Designing a minibinder for a Flavobacterium DUF1697 protein

The surface this binder covers is a patchwork of loops, strands and helices, where polar and charged side chains lie beside exposed backbone and a few hydrophobic residues. It belongs to the target, a DUF1697 domain-containing protein from Flavobacterium.

Target sequence: MYNHLVLLRGINVSGQKLIKMEELRNHLTDNGFQNVQTYIQSGNVFVTTAEADPNVVEQQVAALLLDKYGFQVTVVAISEAGLKKVFTNNPFLADAAIGLKQLYVAFLSEVPQQENVGKLDASFVHPDTFTMGDRALYLCYHNNAGNSKMTNNWIENRLKVTATSRNWNTVTKLVALFEARKG

Starting 64-residue binder: MEEMIQKLLGITDENWKKKIKEYIRKHASPEIARELIKKLRKYPSEEAAGTANVIREYLKEIEQ

Predicted structure:
């Protein structure tokens, strides 16, 4: 059996794409996922399943959500090793002047083409900064993140993928919760 | 307003919904709570949108 973290994009936002966490957990359990656990209501889902490949888990969960709720949801599934790699490889952690509250991770629906990565214009989003990771974009906001030009739409439109973002406190908590599932 | 937003975004423990609602009840008028919702929805992360939704749930509860 394999453990996966499953991230959902844009659920329960402004009265749209409404998913109750209890119903979500029950639906996934009824369809063969074990030890289904959610963290808050923003689409952080832990599952245990016989499928080892996160890409297959993404497809399975996306199909189940479409069948149950009637709308499409972008799904990003990550192994424990994959999440730990994102957690440990954040280059902004090496800079002591950067506070953890400035740090976000945009998890990407797929690895973007290098041509599109080259279109991320650092001067446009200055003073905010970013660094490309493995199927993730590390973000650092130097002012109010709510007023930044470095928006989710900007990232998606340049990279030509879908993105679902979490602040660093959430990433840290997800790593701890994933570790606690070992057994 | 920014201080309130950072405090709200730090509430992620068990009972996080209850803690967010208690914070809003104690520190924000309904008008301020609506402004917090608008600002949180401009943040880039999913948890900020989730926090905004809990504040909206609170407002619906007190308007009944």
């Amino acid at each position: 059996m394999y453990n996966h973290l499953v991230l959902l994009r844009g659920i329960n936002v402004s009265g749209q794409k409404l998913i109750k966490m209890e119903e979500l957990r029950n639906h996934l359990t009824d369809n063969g996922f074990q030890n289904v656990q959610t963290y808050i209501q923003s689409g952080n889902v832990f599952v245990t399943t016989a499928e080892a490949d996160p890409n297959v888990v993404e497809q399975q969960v996306a199909a189940l959500l479409l069948d149950k709720y009637g709308f499409q949801v972008t799904v990003v599934a990550i192994s424990e090793a994959g999440l730990k790699k994102v957690f440990t490889n954040n280059p902004f952690l090496a800079d002591a002047a950067i506070g953890l509250k400035q740090l976000y991770v945009a998890f990407l629906s797929e690895v973007p083409q290098q041509e599109n990565v080259g279109k991320l214009d650092a001067s446009f989003v200055h003073p905010d900064t970013f660094t490309m990771g493995d199927r993730a974009l590390y973000l650092c906001y130097h002012n109010n993140a709510g007023n930044s030009k470095m928006t989710n739409n900007w990232i998606e439109n340049r990279l030509k993928v879908t993105a679902t973002s979490r602040n660093w406190n959430t990433v840290t908590k997800l790593v701890a919760l994933f570790e606690a599932r070992k057994g | 307003m920014e201080e309130m937003i950072q405090k709200l975004l730090g509430i992620t423990d068990e009972n996080w919904k209850k803690k967010i609602k208690e914070y809003i009840r104690k520190h924000a008028s309904p008008e301020i709570a609506r402004e917090l919702i608008k600002k949180l929805r401009k943040y880039p992360s999913e948890e900020a949108a989730g926090t905004a939704n809990v504040i909206r749930e609170y407002l619906k509860e007190i308007e009944q």

All structures and outcomes here are computed predictions, untested by experiment. Each round makes substitutions in the incumbent, the best binder so far.

Q: What do Y43E and P44L, in the loop between binder helices 3 and 4, do to affinity?

A: They sharply reduce predicted affinity, so the starting design stays. Binder Y43 hydrogen-bonds to target N144 and rests on A145 and G146, while binder P44 nestles against target Y104, Y141 and A145. The variant cannot be placed reliably. Losing the aromatic ring, proline's rigidity or both may be responsible.

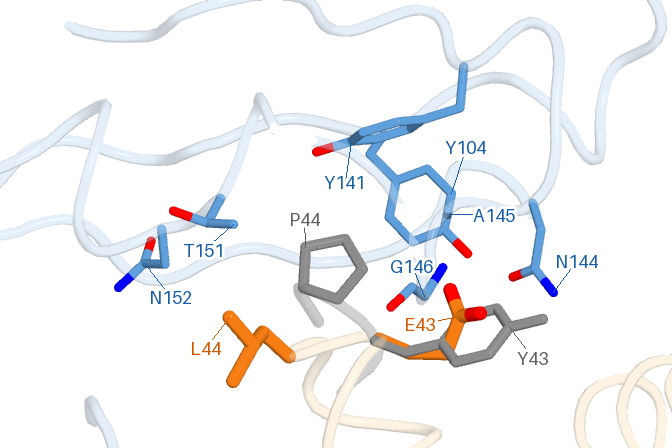
Y43E and P44L are overlaid on the earlier pose near target Y104, Y141 and N144, with old side chains gray, new ones orange and target residues blue. Here and below, any dashes link polar atoms that lie close in one sampled model; the text follows the consensus of the predictions, so the two can differ.

Q: How do K17Q in helix 2 and E46Q in helix 4 affect binding?

A: They impair modelled binding and are dropped. Binder K17 hydrogen-bonds to target Q41, which its replacement only grazes. Binder Q46 keeps glutamate's hydrogen bonds to the backbone of target G10 and S165, but loses the bond to T164 and the contact with R9. A negative charge plausibly suits this site beside target R9 and R166, though neither substitution is isolated.

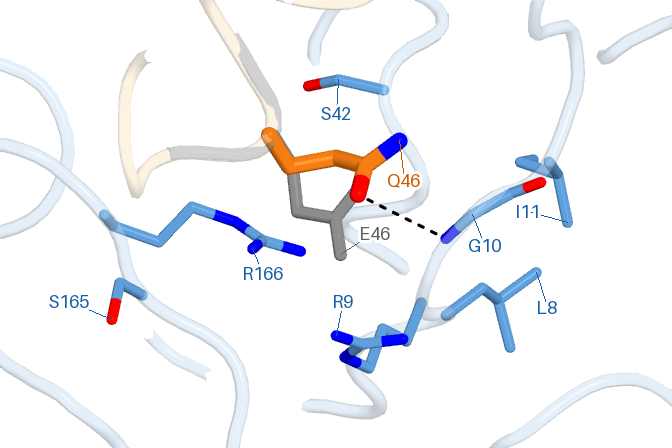
E46Q is shown with target R9, G10, S165 and R166.

Q: Would K42F in helix 3 and E46V make this binder worse or better?

A: Far worse, by prediction, and neither is kept. Binder K42 originally lies against target G146, but the variant has no dependable pose. Valine lacks glutamate's reach, charge and side-chain hydrogen bonding, which may contribute.

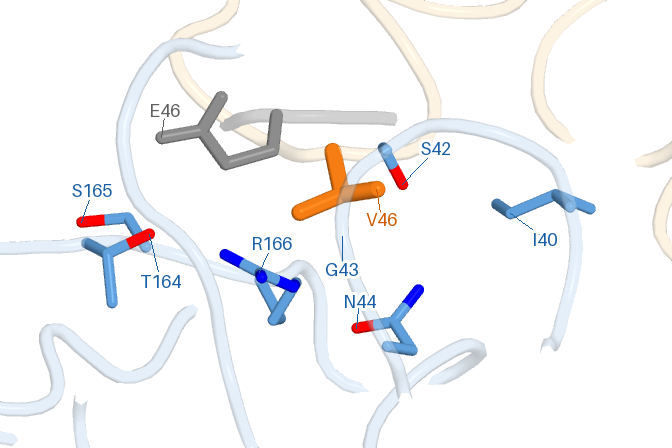
E46V is overlaid on the earlier pose near target T164, S165 and R166.

Q: What do A49L and N53F, both in helix 4, do to affinity?

A: They raise predicted affinity, and both enter the incumbent. Binder L49 meets target V13, as alanine does. Binder F53 trades asparagine's hydrogen bond to the backbone of target N12 for packing across N12, V13, S14 and L18. The larger nonpolar side chains probably bury this partly hydrophobic loop more fully.

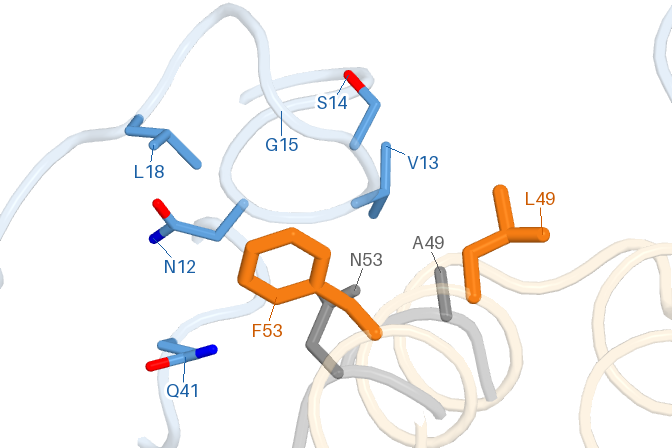
A49L and N53F appear beside target N12, V13, S14 and L18.

Q: How do K42Q and L49T affect binding?

A: They severely impair predicted binding, so the incumbent stands. Binder positions 42 and 49 still touch target G146 and V13, respectively. However, binder F53 loses its packing against target V13 and S14, and binder E47 loses a hydrogen bond to target N167. The smaller, more polar threonine may support the hydrophobic patch poorly, although K42Q could share the blame.

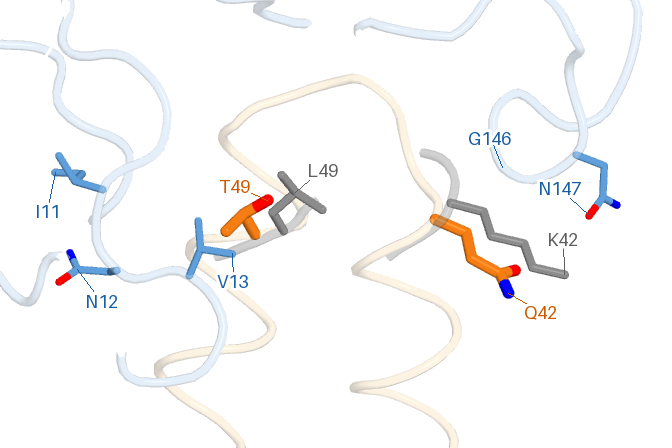
K42Q and L49T are shown with target V13 and G146.

Q: Would E46K and L49F make the binder worse or better?

A: Much worse in the model, and both are discarded. No credible bound arrangement emerges. Lysine would bring positive charge toward target R9 and R166, and phenylalanine might crowd target V13.

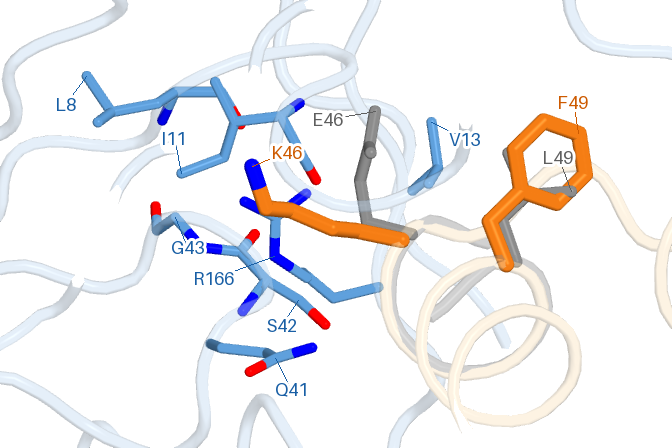
E46K and L49F are overlaid on the earlier pose near target V13, S42 and R166.

Q: What do the loop substitutions Y43N and S45E do to affinity?

A: They greatly reduce expected affinity and are not kept. Binder S45 fits against target Y104 and R166, where glutamate may be too long, and asparagine at binder position 43 offers less surface to target A145 and G146. With no trustworthy pose for the variant, these remain guesses.

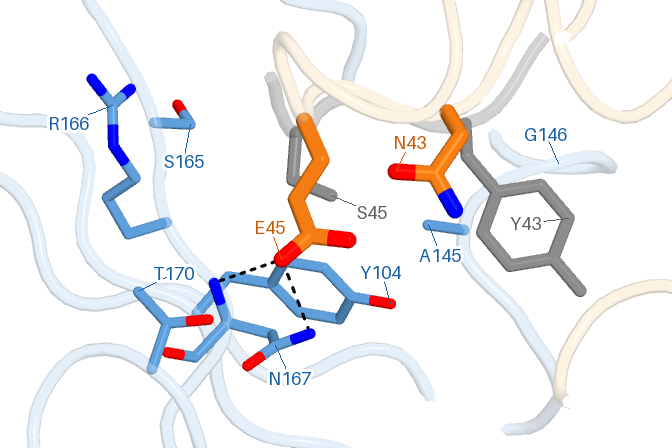
Y43N and S45E appear with target Y104, A145, G146 and R166.

Q: How do F53N and E57Q, in helix 4, affect binding?

A: They impair computed binding, leaving the incumbent in place. Binder N53 merely brushes target N12 and Q41, giving up phenylalanine's broad coverage. Binder position 57 makes no lasting contact in either form, so the missing ring is the likelier cause.

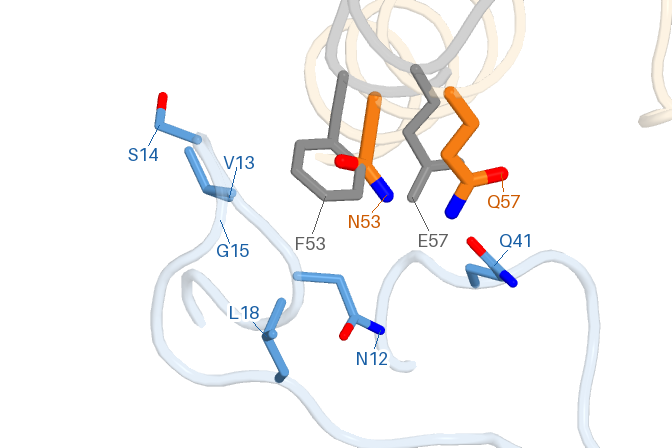
F53N and E57Q are shown with target N12, V13, L18 and Q41.

Q: Would F53N paired with S45A make the binder worse or better?

A: Worse, as modelled, and the pair is dropped. Binder A45 preserves serine's contacts with target Y104 and R166, whereas binder N53 hardly reaches target N12. Lost aromatic packing again seems the best explanation.

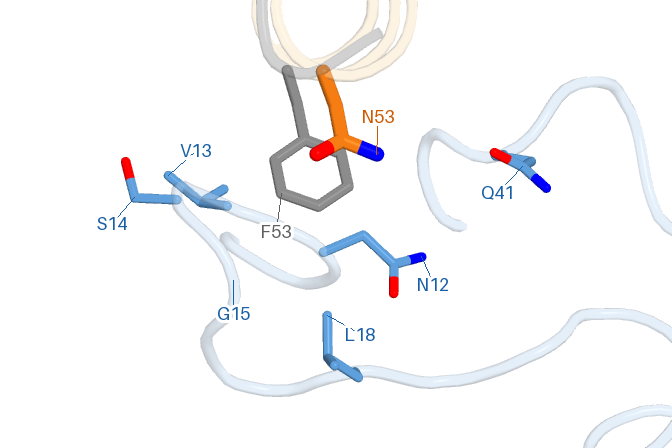
F53N appears beside target N12, V13, S14 and L18.

Q: What do A33M in helix 3 and G50Y in helix 4 do to affinity?

A: They raise predicted affinity and are carried forward. Where glycine scarcely meets the target, binder Y50 lies against target N12, Q41 and S42 and hydrogen-bonds to Q41. Binder position 33 has no steady contact before or after, so tyrosine filling a polar-edged gap probably accounts for the gain. That gain comes despite losses elsewhere, including the hydrogen bond from binder E46 to target T164.

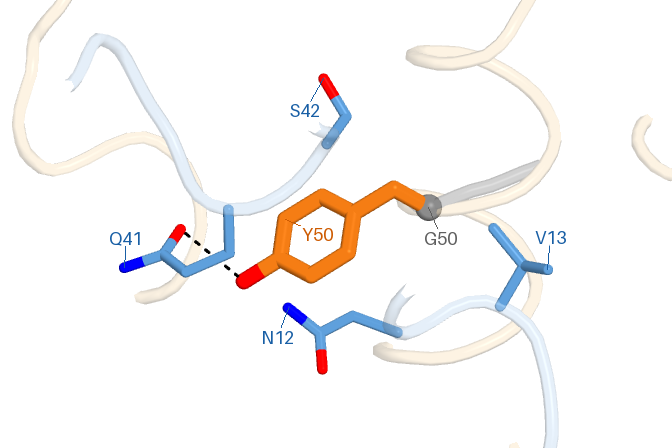
G50Y is shown with target N12, V13, Q41 and S42.

Q: How do T12Y, in the loop after helix 1, and Y43L affect binding?

A: They badly impair predicted binding, and neither is retained. Binder Y12 leans on target Y39 but lacks the backbone hydrogen bond that threonine makes there. Binder L43 only skims target Y104, A145 and G146, and target N144 loses its hydrogen bonds with binder positions 2 and 43. Either substitution could be costly.

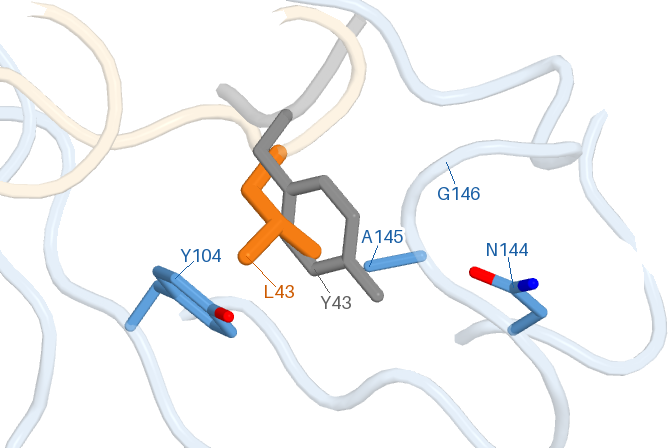
Y43L appears with target Y104, N144, A145 and G146.

Q: Would the loop substitution D13E, together with F53N, make the binder worse or better?

A: Worse, by prediction, so the incumbent holds. Binder position 13 stays at the fringe of target Y39 and I40. Binder N53 now hydrogen-bonds to the backbone of target N12, S14 and G15 and contacts N12 and V13, but loses L18. These bonds apparently do not make up for the ring.

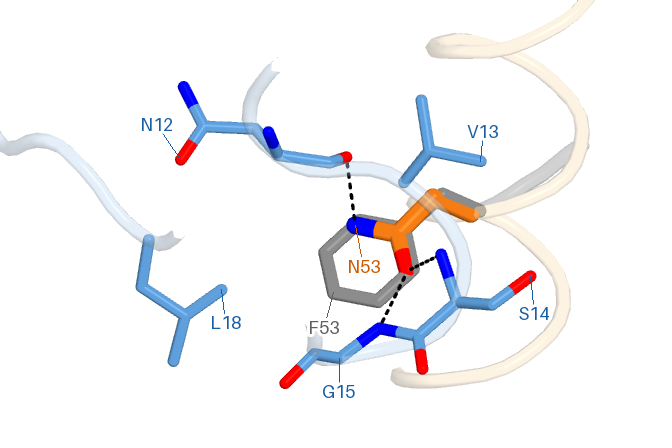
F53N is shown with target N12, V13, S14, G15 and L18.

Q: What do T12V and Y43D do to affinity?

A: They leave predicted affinity about the same, and the incumbent is unchanged. Binder V12 exchanges a backbone hydrogen bond to target Y39 for one to K173 and rests against I40. Binder D43 gives up the bond to target N144 but hydrogen-bonds to Y104 and still meets A145. New contacts seem to offset the losses, so tyrosine is not indispensable here.

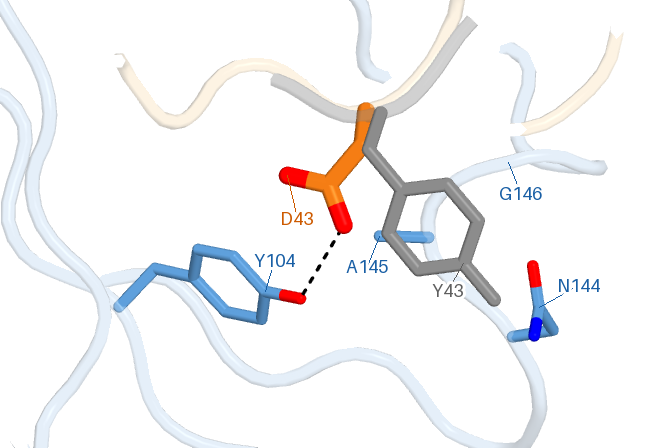
Y43D appears beside target Y104, N144, A145 and G146.

Q: How do I11G and E14Q, in the loop after helix 1, affect binding?

A: They strongly impair modelled binding and are discarded. In the incumbent, binder I11 grazes target Y39 and binder E14 rests against it, while the variant finds no reliable pose. Such modest contacts do not explain so large a loss, though glycine may loosen the loop.

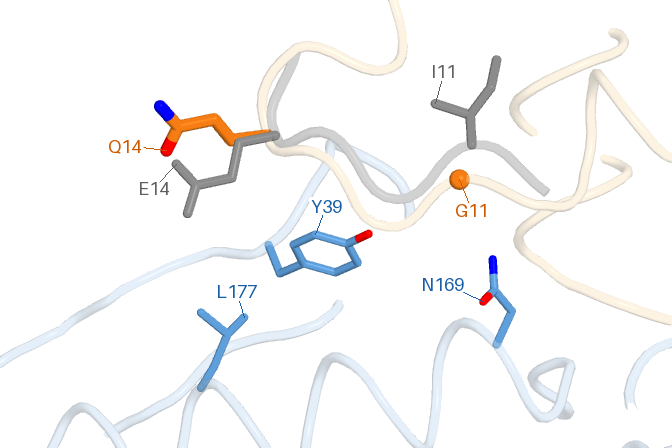
I11G and E14Q are overlaid on the earlier pose near target Y39, N169 and L177.

Q: Would W16F and K17Q, in helix 2, make the binder worse or better?

A: Better, as computed, and both join the incumbent. Binder position 16 lies against target I40 with either ring, and binder position 17 is only lightly in touch with target Q41 before and after. These contacts do not explain the gain.

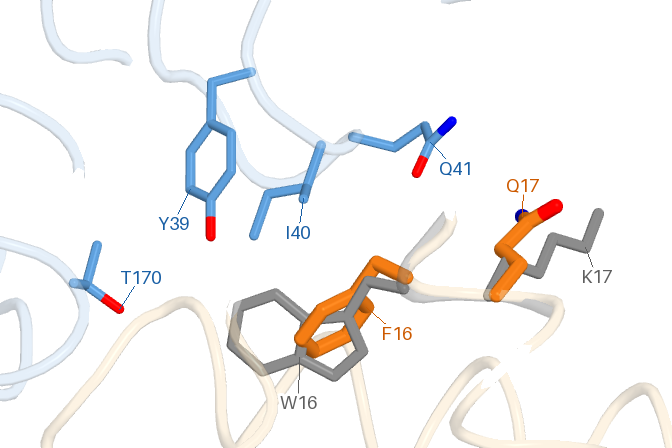
W16F and K17Q are shown with target Y39, I40, Q41 and T170.

The best design overall carries W16F, K17Q, A33M, A49L, G50Y and N53F. It has a confidently modelled interface and is predicted to bind far better than the starting design.

Final sequence: MEEMIQKLLGITDENFQKKIKEYIRKHASPEIMRELIKKLRKYPSEEALYTAFVIREYLKEIEQ

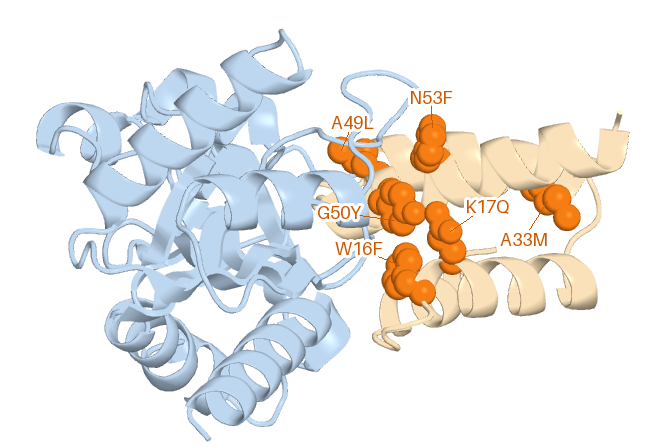
The final complex has the target in pale blue and the binder in pale orange, with side chains that differ from the start as orange spheres.

The predictions favor a binder whose helix 4 combines polar anchoring with bulky packing. Binder E46 sits by target R9 and R166 and bonds to the backbone of G10 and S165, while binder E47 bonds to target N167 and T170. Beyond these acids, the preferred set is leucine at 49 against target V13, tyrosine at 50 bonding to target Q41, and phenylalanine at 53 over target N12, V13, S14 and L18.

In the preceding binder loop, the favored designs keep proline at 44 and a small residue at 45 against target Y104. Binder position 43 takes tyrosine, with aspartate tolerated alongside T12V. The binder's first loop and an aromatic residue at 16 cover target Y39 and I40.

The predictions disfavor removing or reversing the charge at binder position 46, asparagine at 53, threonine or phenylalanine at 49, leucine at 44, glutamate at 45 and glycine at 11. Because every substitution comes with a partner, each of these single-position preferences is an inference.